Biochemist: The target is a CENP-V/GFA domain-containing protein from Gammaproteobacteria: MKFPITGGCLCGAVRYEIGAKPVRMVNCHCRTCQKSSGSPYMALLFVPASALKVDGNYREFPTVAASGNTVYRAFCPQCGTPLFGRNSAFTQLRPVAAMSLDDPDLYRPELDMWVADAPSWDLMNPGLPKYPGNFWQTAD

The starting design is an 83-residue minibinder: SKEDAIVKIFVKNYYKMRDMTLDEQKKQVKKVVKEVKKEVGVDFDKDQVMVAFLVLLEAEEDDPEKVEKMVRESVRYLMKLLQ

The two are predicted to dock like this:
């Protein structure tokens, strides 16, 4: 994998670089990913927060989770492209929208998360591990 | 110090977890949290420790001095969350 991994929005106003190997590449099926993408899931690269460098002016939209933490989803205000996010409870790890990569073929999903939110028609690769919520969290 | 004791536990587990699957790493993190509580008296949140190890393991660092340094920075971050 060649560094930096690069990407940006459709119109080019917001660009980013990822200077480290993704921690995990995951399909997120949560309801807020569904609404923010207009798709049954978002393809996400989870990267160390320190590895992400951004150029250009993006806007964030906050969603407060039941746990009280806030998930901020960044998008380009000019073209609407979803780009990356941050979770106020887990600030060391940032999701990046894989379909905003310059080379989308770098994405190789390793798991499905938030499958509890998936609509009944959302057909997933049965060979990938499934997590009802965030992949780093354990049930009790 | 408490920091030094926790760093020793984390470094040991960093090397142990490099060959584990995600689910095995989660189980090992629960053991790390229990060991730190028992040996040092510090009660970390298991999900915070899990994310810390996911970030640490991404580095794939082999130099023992660099491993200890990055682990120490991670332990300091986790201890600050408890304040």
């Amino acid at each position: 994998m060649k560094f930096p991994i690069t990407g940006g929005c459709l119109c080019g106003a917001v660009r980013y670089e990822i200077g480290a190997k993704p921690v995990r590449m995951v399909n997120c099926h949560c309801r807020t990913c569904q609404k923010s993408s207009g798709s049954p899931y978002m393809a996400l690269l989870f990267v160390p927060a320190s590895a992400l460098k951004v150029d250009g002016n993006y806007r964030e939209f906050p969603t407060v989770a039941a746990s009280g933490n806030t998930v901020y989803r960044a998008f380009c205000p000019q073209c609407g492209t979803p780009l990356f996010g941050r979770n106020s409870a887990f600030t060391q790890l940032r999701p990046v929208a894989a379909m905003s990569l310059d080379d989308p073929d770098l994405y190789r999903p390793e798991l499905d998360m938030w499958v509890a939110d998936a609509p009944s028609w959302d057909l997933m690769n049965p060979g990938l591990p499934k997590y009802p919520g965030n992949f780093w969290q354990t049930a009790d | 110090s408490k920091e030094d004791a926790i760093v020793k536990i984390f470094v040991k587990n960093y090397y142990k977890m490099r060959d584990m699957t995600l689910d095995e790493q989660k189980k090992q993190v629960k053991k790390v949290v229990k060991e730190v509580k028992k040996e040092v008296g510090v009660d970390f949140d298991k999900d915070q420790v899990m994310v810390a190890f996911l970030v640490l393991l991404e580095a794939e660092e082999d130099d023992p001095e660099k491993v200890e340094k990055m682990v120490r920075e991670s332990v300091r971050y986790l201890m600050k969350l408890l304040q």

Where do they meet?

Structural biologist: On a patch of target strands and loops. From binder helix 3, M50 and V51 pack against the target's W136, V51 also reaches F90 and L93, and D47 and Q48 add hydrogen bonds. Helix 2 lies by the target's Y131 and F135 to T138, helix 4 meets T91 and Q92, and the binder's loop residue E60 pairs with the target's K21. Every structure and outcome here is computed, not measured in an assay.

Biochemist: The first candidate swaps L to D at position 22 and V to I at position 55. What happens?

Structural biologist: The pair is predicted to destabilize the complex severely. L22 rests against the target's Y131 and F135, whereas D22 forms a salt bridge with its R24. The binder shifts, losing hydrogen bonds to Y131 and Q137 and packing on W136. I55 meets the target's Q92 as valine does, so I suspect the charge replacing a hydrophobic contact, though neither swap is isolated.

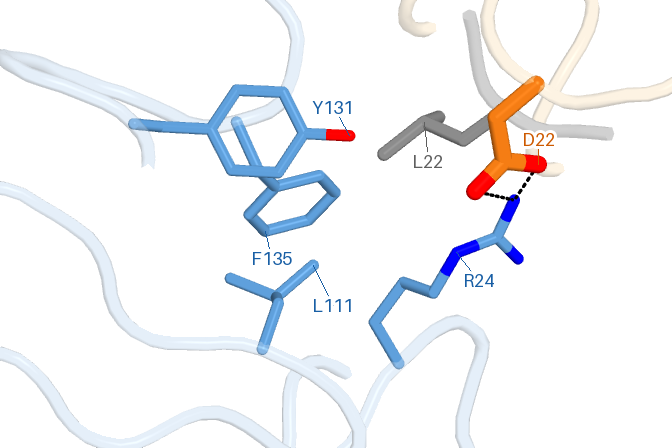
L to D at position 22 near target R24, Y131 and F135, with the old side chain gray, the new one orange and target residues blue. Only one of the repeated predictions is pictured each time, with dashes for its possible hydrogen bonds; a bond that most other predictions lack is treated as absent in the text.

Biochemist: What about Q to Y at position 25 with K to D at position 26?

Structural biologist: That is expected to hurt badly, and no reliable binding pose emerges. Q25 only grazes the target's R24, but K26 hydrogen-bonds to the backbone of its F135 and Q137 and lies against W136 and T138. A short, negative aspartate cannot donate those bonds, a plausible cause, although the tyrosine may contribute.

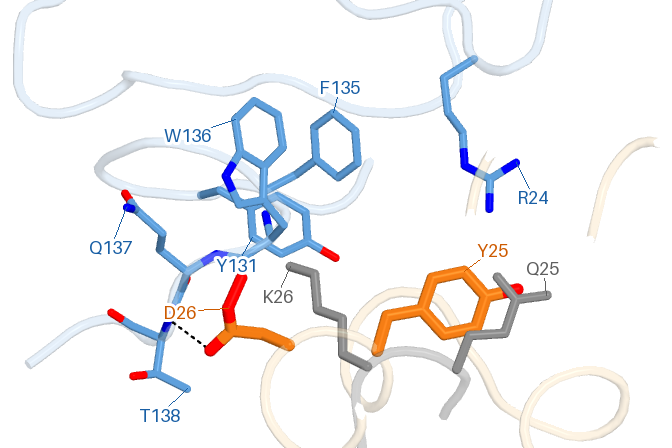
Q to Y at position 25 and K to D at position 26, near target R24 and F135 to T138.

Biochemist: And D to M at position 47 with Q to S at position 48?

Structural biologist: The predicted effect is strongly negative, again without a trustworthy pose. D47 hydrogen-bonds to the target's Q137 and Q48 to its A89 backbone, and both lean on F90. Methionine lacks the carboxylate and serine has less reach, so either could be responsible.

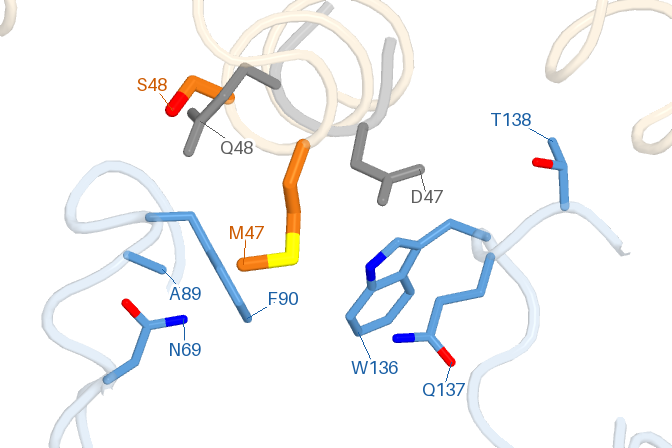
D to M at position 47 and Q to S at position 48, near target A89, F90 and Q137.

Biochemist: How does E to A at position 58 fare?

Structural biologist: It is predicted to stabilize the complex, and this candidate becomes the template. E58 hydrogen-bonds to the target's K21 backbone and presses on K21, V23 and P48; alanine keeps only V23. Meanwhile the binder's V55 gains P48 and its L54 leaves V23. Perhaps holding a carboxylate beside nonpolar residues costs more than the hydrogen bond repays.

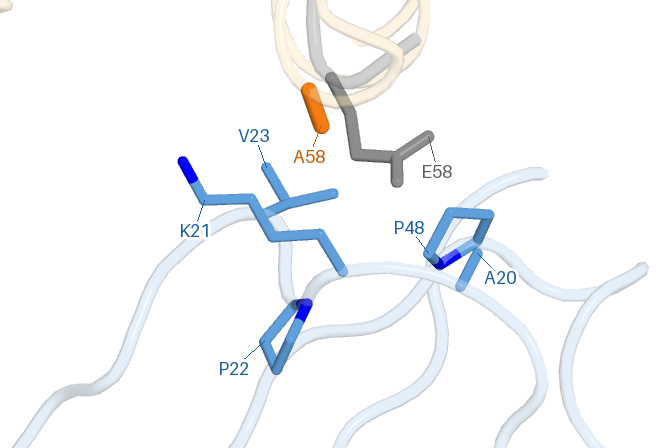
E to A at position 58, beside target K21, V23 and P48.

Biochemist: Next is L to F at position 54.

Structural biologist: That is predicted to be very damaging. In this template L54 sits against the target's F135 and W136. Phenylalanine keeps both and adds R24, but the binder's K26 loses W136, D47 loses its bond to Q137, and V55 loses P48. The rigid ring seems to push neighbouring contacts apart.

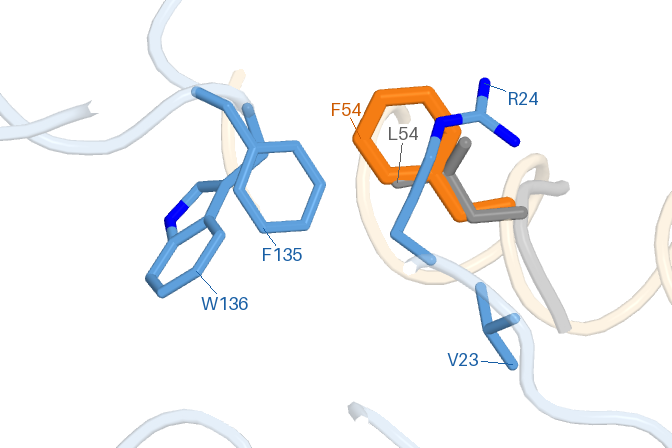
L to F at position 54, among target V23, R24, F135 and W136.

Biochemist: What of D to R at position 23 with S to R at position 74?

Structural biologist: They are predicted to be tolerated, with no real gain, so the template stays. R23 gives up the aspartate's hydrogen bond to the target's Y131, while R74 bonds to its Q92, which serine hardly reaches. Elsewhere, contacts with the target's T138 appear, while D47's bond to Q137 and V55's packing on P48 go. Gains and losses may cancel.

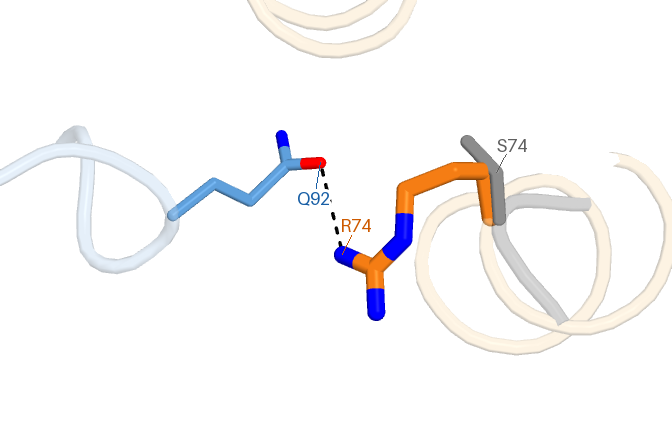
S to R at position 74, beside target Q92.

Biochemist: Suppose we swap L to I at position 22 and E to D at position 60.

Structural biologist: The predicted effect is about neutral, and neither is kept. I22 packs against the target's R24 instead of Y131 and F135. The shorter D60 loses the salt bridge to the target's K21, which suggests that this ion pair is not essential.

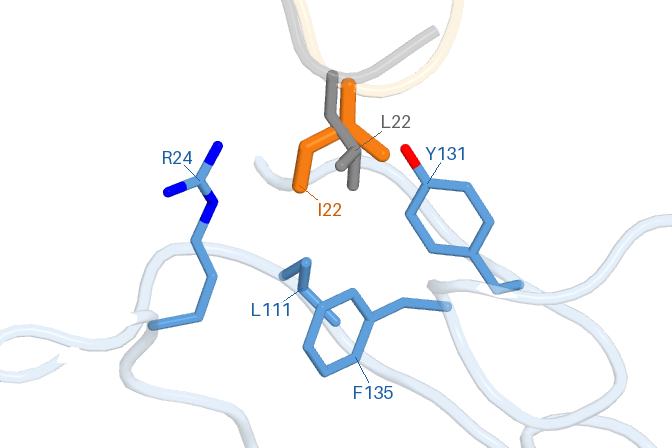
L to I at position 22, near target R24, Y131 and F135.

Biochemist: And A to P at position 52 with E to L at position 60?

Structural biologist: These are expected to hurt a great deal. P52 touches the target's Q92 more than alanine does, and L60 loses the K21 salt bridge. Since the previous candidate tolerates that loss, I suspect proline, which lacks the backbone NH that helix 3 needs. The leucine could still share the blame.

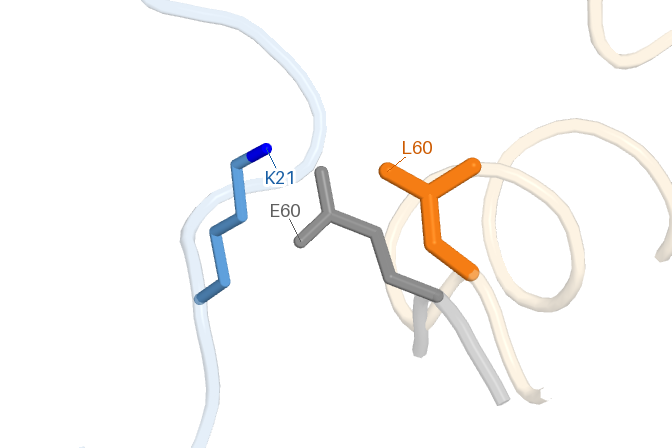
E to L at position 60, beside target K21.

Biochemist: What about S to K at position 74 and L to K at position 81?

Structural biologist: The predicted effect is negligible, leaving the template unchanged. K74 packs against and hydrogen-bonds to the target's Q92. K81 just brushes the target's A89, where leucine has no lasting contact. Reaching Q92 does not appear to guarantee a gain.

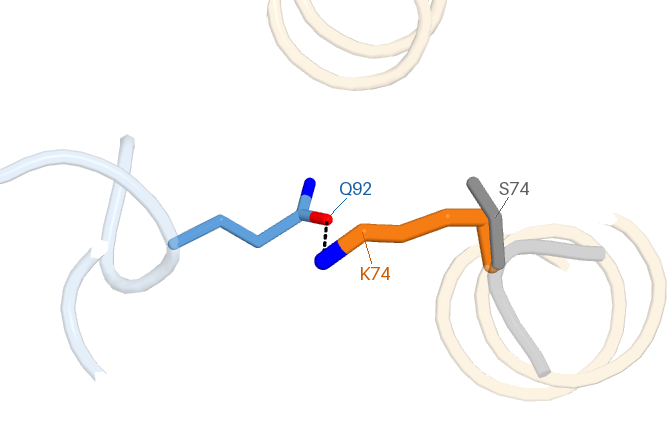
S to K at position 74, beside target Q92.

Biochemist: Then S to Q at position 74 with Y to F at position 77?

Structural biologist: This pair is predicted to be advantageous, and both enter the template. Q74 hydrogen-bonds to the target's Q92, amide to amide. F77 keeps the ring packing on Q92 but gives up tyrosine's hydrogen bond to T91, and the binder's L54 regains the target's V23. This candidate alone cannot apportion the credit.

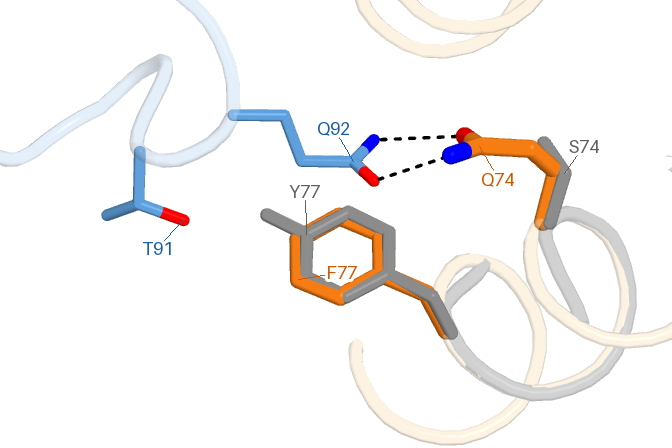
S to Q at position 74 and Y to F at position 77, beside target T91 and Q92.

Biochemist: Now V to T at position 11, with F to Y at position 77.

Structural biologist: The predicted effect is negative. Position 11, in helix 1, makes no steady contact with the target as either residue. Y77 restores the bond to the target's T91 and L54 picks up F135, so the contacts don't explain the decline.

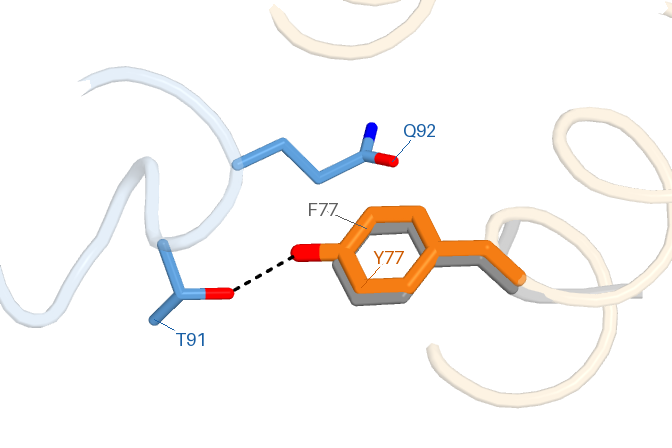
F to Y at position 77, near target T91 and Q92.

Biochemist: And F to Y at position 77 by itself?

Structural biologist: That too is expected to hurt, so the template keeps phenylalanine, now favored in a direct comparison. The T91 bond and L54's contact with F135 return, while the binder's K46 loses a bond to the target's T138 backbone. The hydroxyl may cost more to strip of water than it recovers, or may subtly alter how the binder sits.

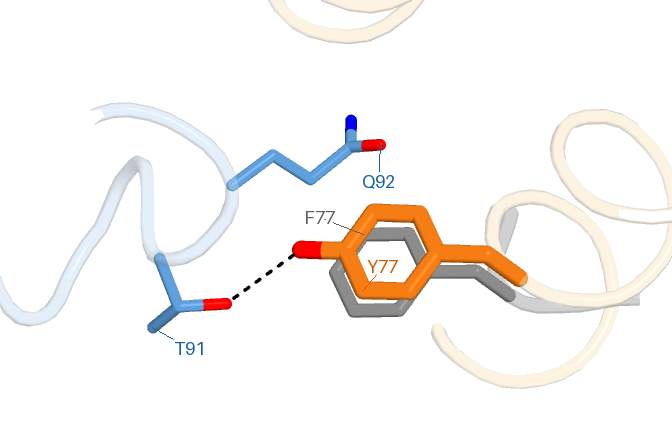
F to Y at position 77 as a single swap, with target T91 and Q92.

Biochemist: What about A to L at position 58 with E to D at position 60?

Structural biologist: They are predicted to destabilize the complex. L58 spreads across the target's K21, V23 and P48, much as glutamate does, and D60 loses the K21 salt bridge. D60 is tolerated in an earlier pair, so bulk at 58 is the likelier problem, even without a charge.

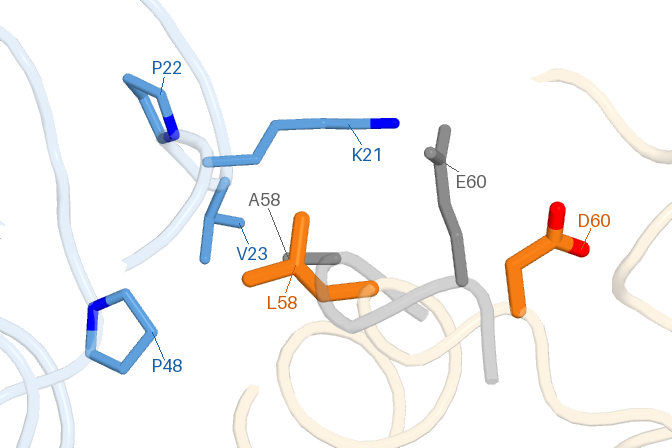
A to L at position 58 and E to D at position 60, near target K21, V23 and P48.

Biochemist: How about L to A at position 54?

Structural biologist: It is predicted to be severely damaging. L54 here packs against the target's V23, while alanine touches W136 instead, and the binder's K46 and D47 lose their bonds to T138 and Q137. With phenylalanine also faring badly, I infer that this position needs leucine's size and shape to seat helix 3.

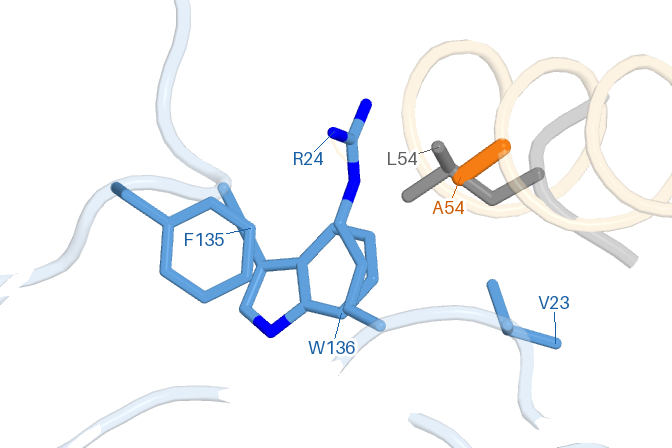
L to A at position 54, among target V23, R24, F135 and W136.

Biochemist: And V to L at position 55 with A to S at position 58?

Structural biologist: These are expected to help, and the candidate becomes the template. V55 only skims the target's P48, Q92 and L93, whereas the longer leucine settles against P48 and Q92. S58 stays small and keeps the target's V23, although the binder's L54 leaves V23 and K30 leaves T138. Better filling at 55 is a reasonable explanation, but the swaps come together.

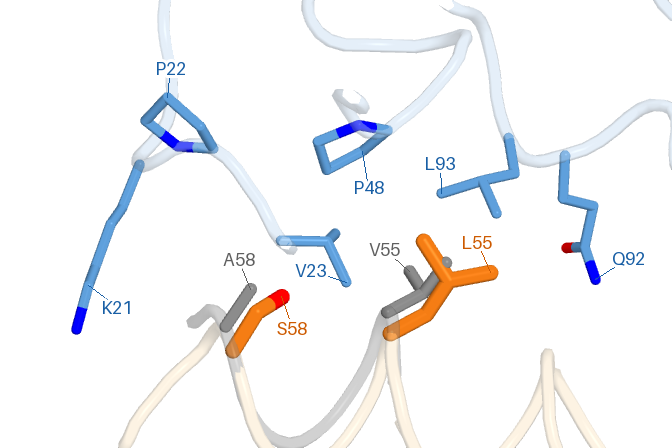
V to L at position 55 and A to S at position 58, near target V23, P48 and Q92.

Biochemist: What does Q to K at position 74 do?

Structural biologist: It is predicted to be tolerated, without improvement, so glutamine stays. Lysine trades the hydrogen bond to the target's Q92 for packing against it, suggesting that this particular bond matters little.

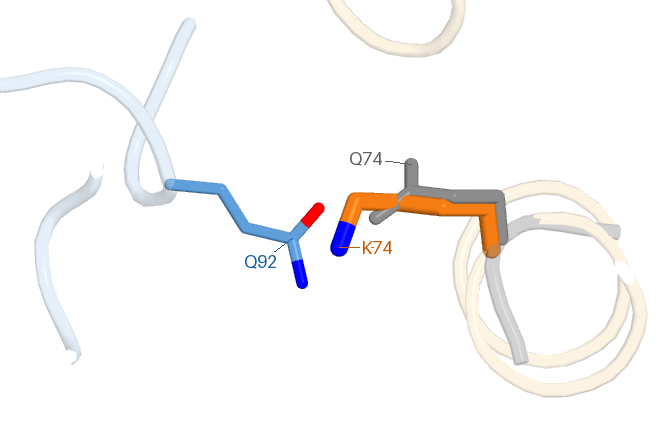
Q to K at position 74, beside target Q92.

Biochemist: And L to Q at position 55?

Structural biologist: It is predicted to destabilize the complex sharply. Glutamine keeps the target's Q92 but loses P48, and a new bond from the binder's K30 to the target's A139 backbone doesn't compensate. The two side chains are similar in size, so nonpolar character is probably what counts.

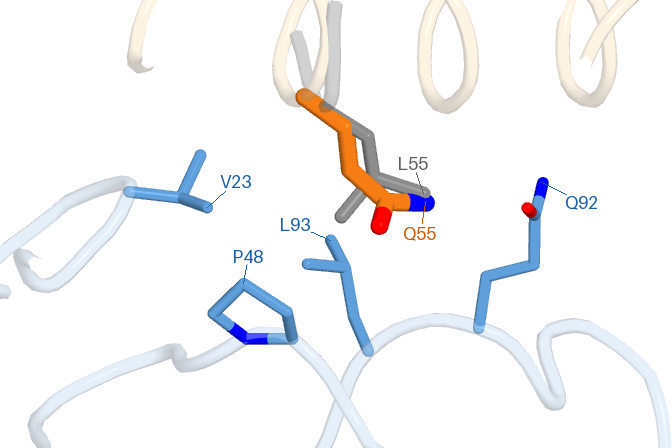
L to Q at position 55, among target V23, P48, Q92 and L93.

Biochemist: Which design is best overall?

Structural biologist: The template with L55, S58, Q74 and F77, which is predicted to bind far better than the start and has a confidently modelled interface: SKEDAIVKIFVKNYYKMRDMTLDEQKKQVKKVVKEVKKEVGVDFDKDQVMVAFLLLLSAEEDDPEKVEKMVREQVRFLMKLLQ

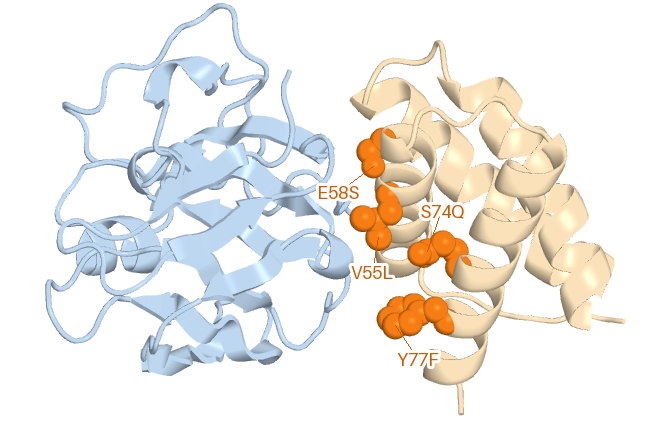
The whole final complex, with the target pale blue, the binder pale orange and side chains that differ from the start as orange spheres.

Biochemist: So what does this target want from a binder?

Structural biologist: The predictions favor a closely fitted, nonpolar face on helix 3. The binder's M50 and V51, never varied, cover the target's W136, with V51 also on F90 and L93. Leucine suits position 54, by the target's F135 and W136, and position 55, by its P48 and Q92. Position 58 seems best kept small, and phenylalanine beats tyrosine at 77.

Around that face, they favor a hydrophobic residue at 22 and keeping K26, D47 and Q48, which hydrogen-bond to the target's loops, though that evidence comes from paired swaps. The binder's K46 adds a salt bridge to the target's D140, while 74 accepts several polar residues.

They argue against enlarging or shrinking 54 and against a polar residue at 55, and, less certainly, against bulk at 58, aspartate at 22 or 26, and proline within helix 3. Here an extra hydrogen bond often counts for less in the predictions than a side chain that fits.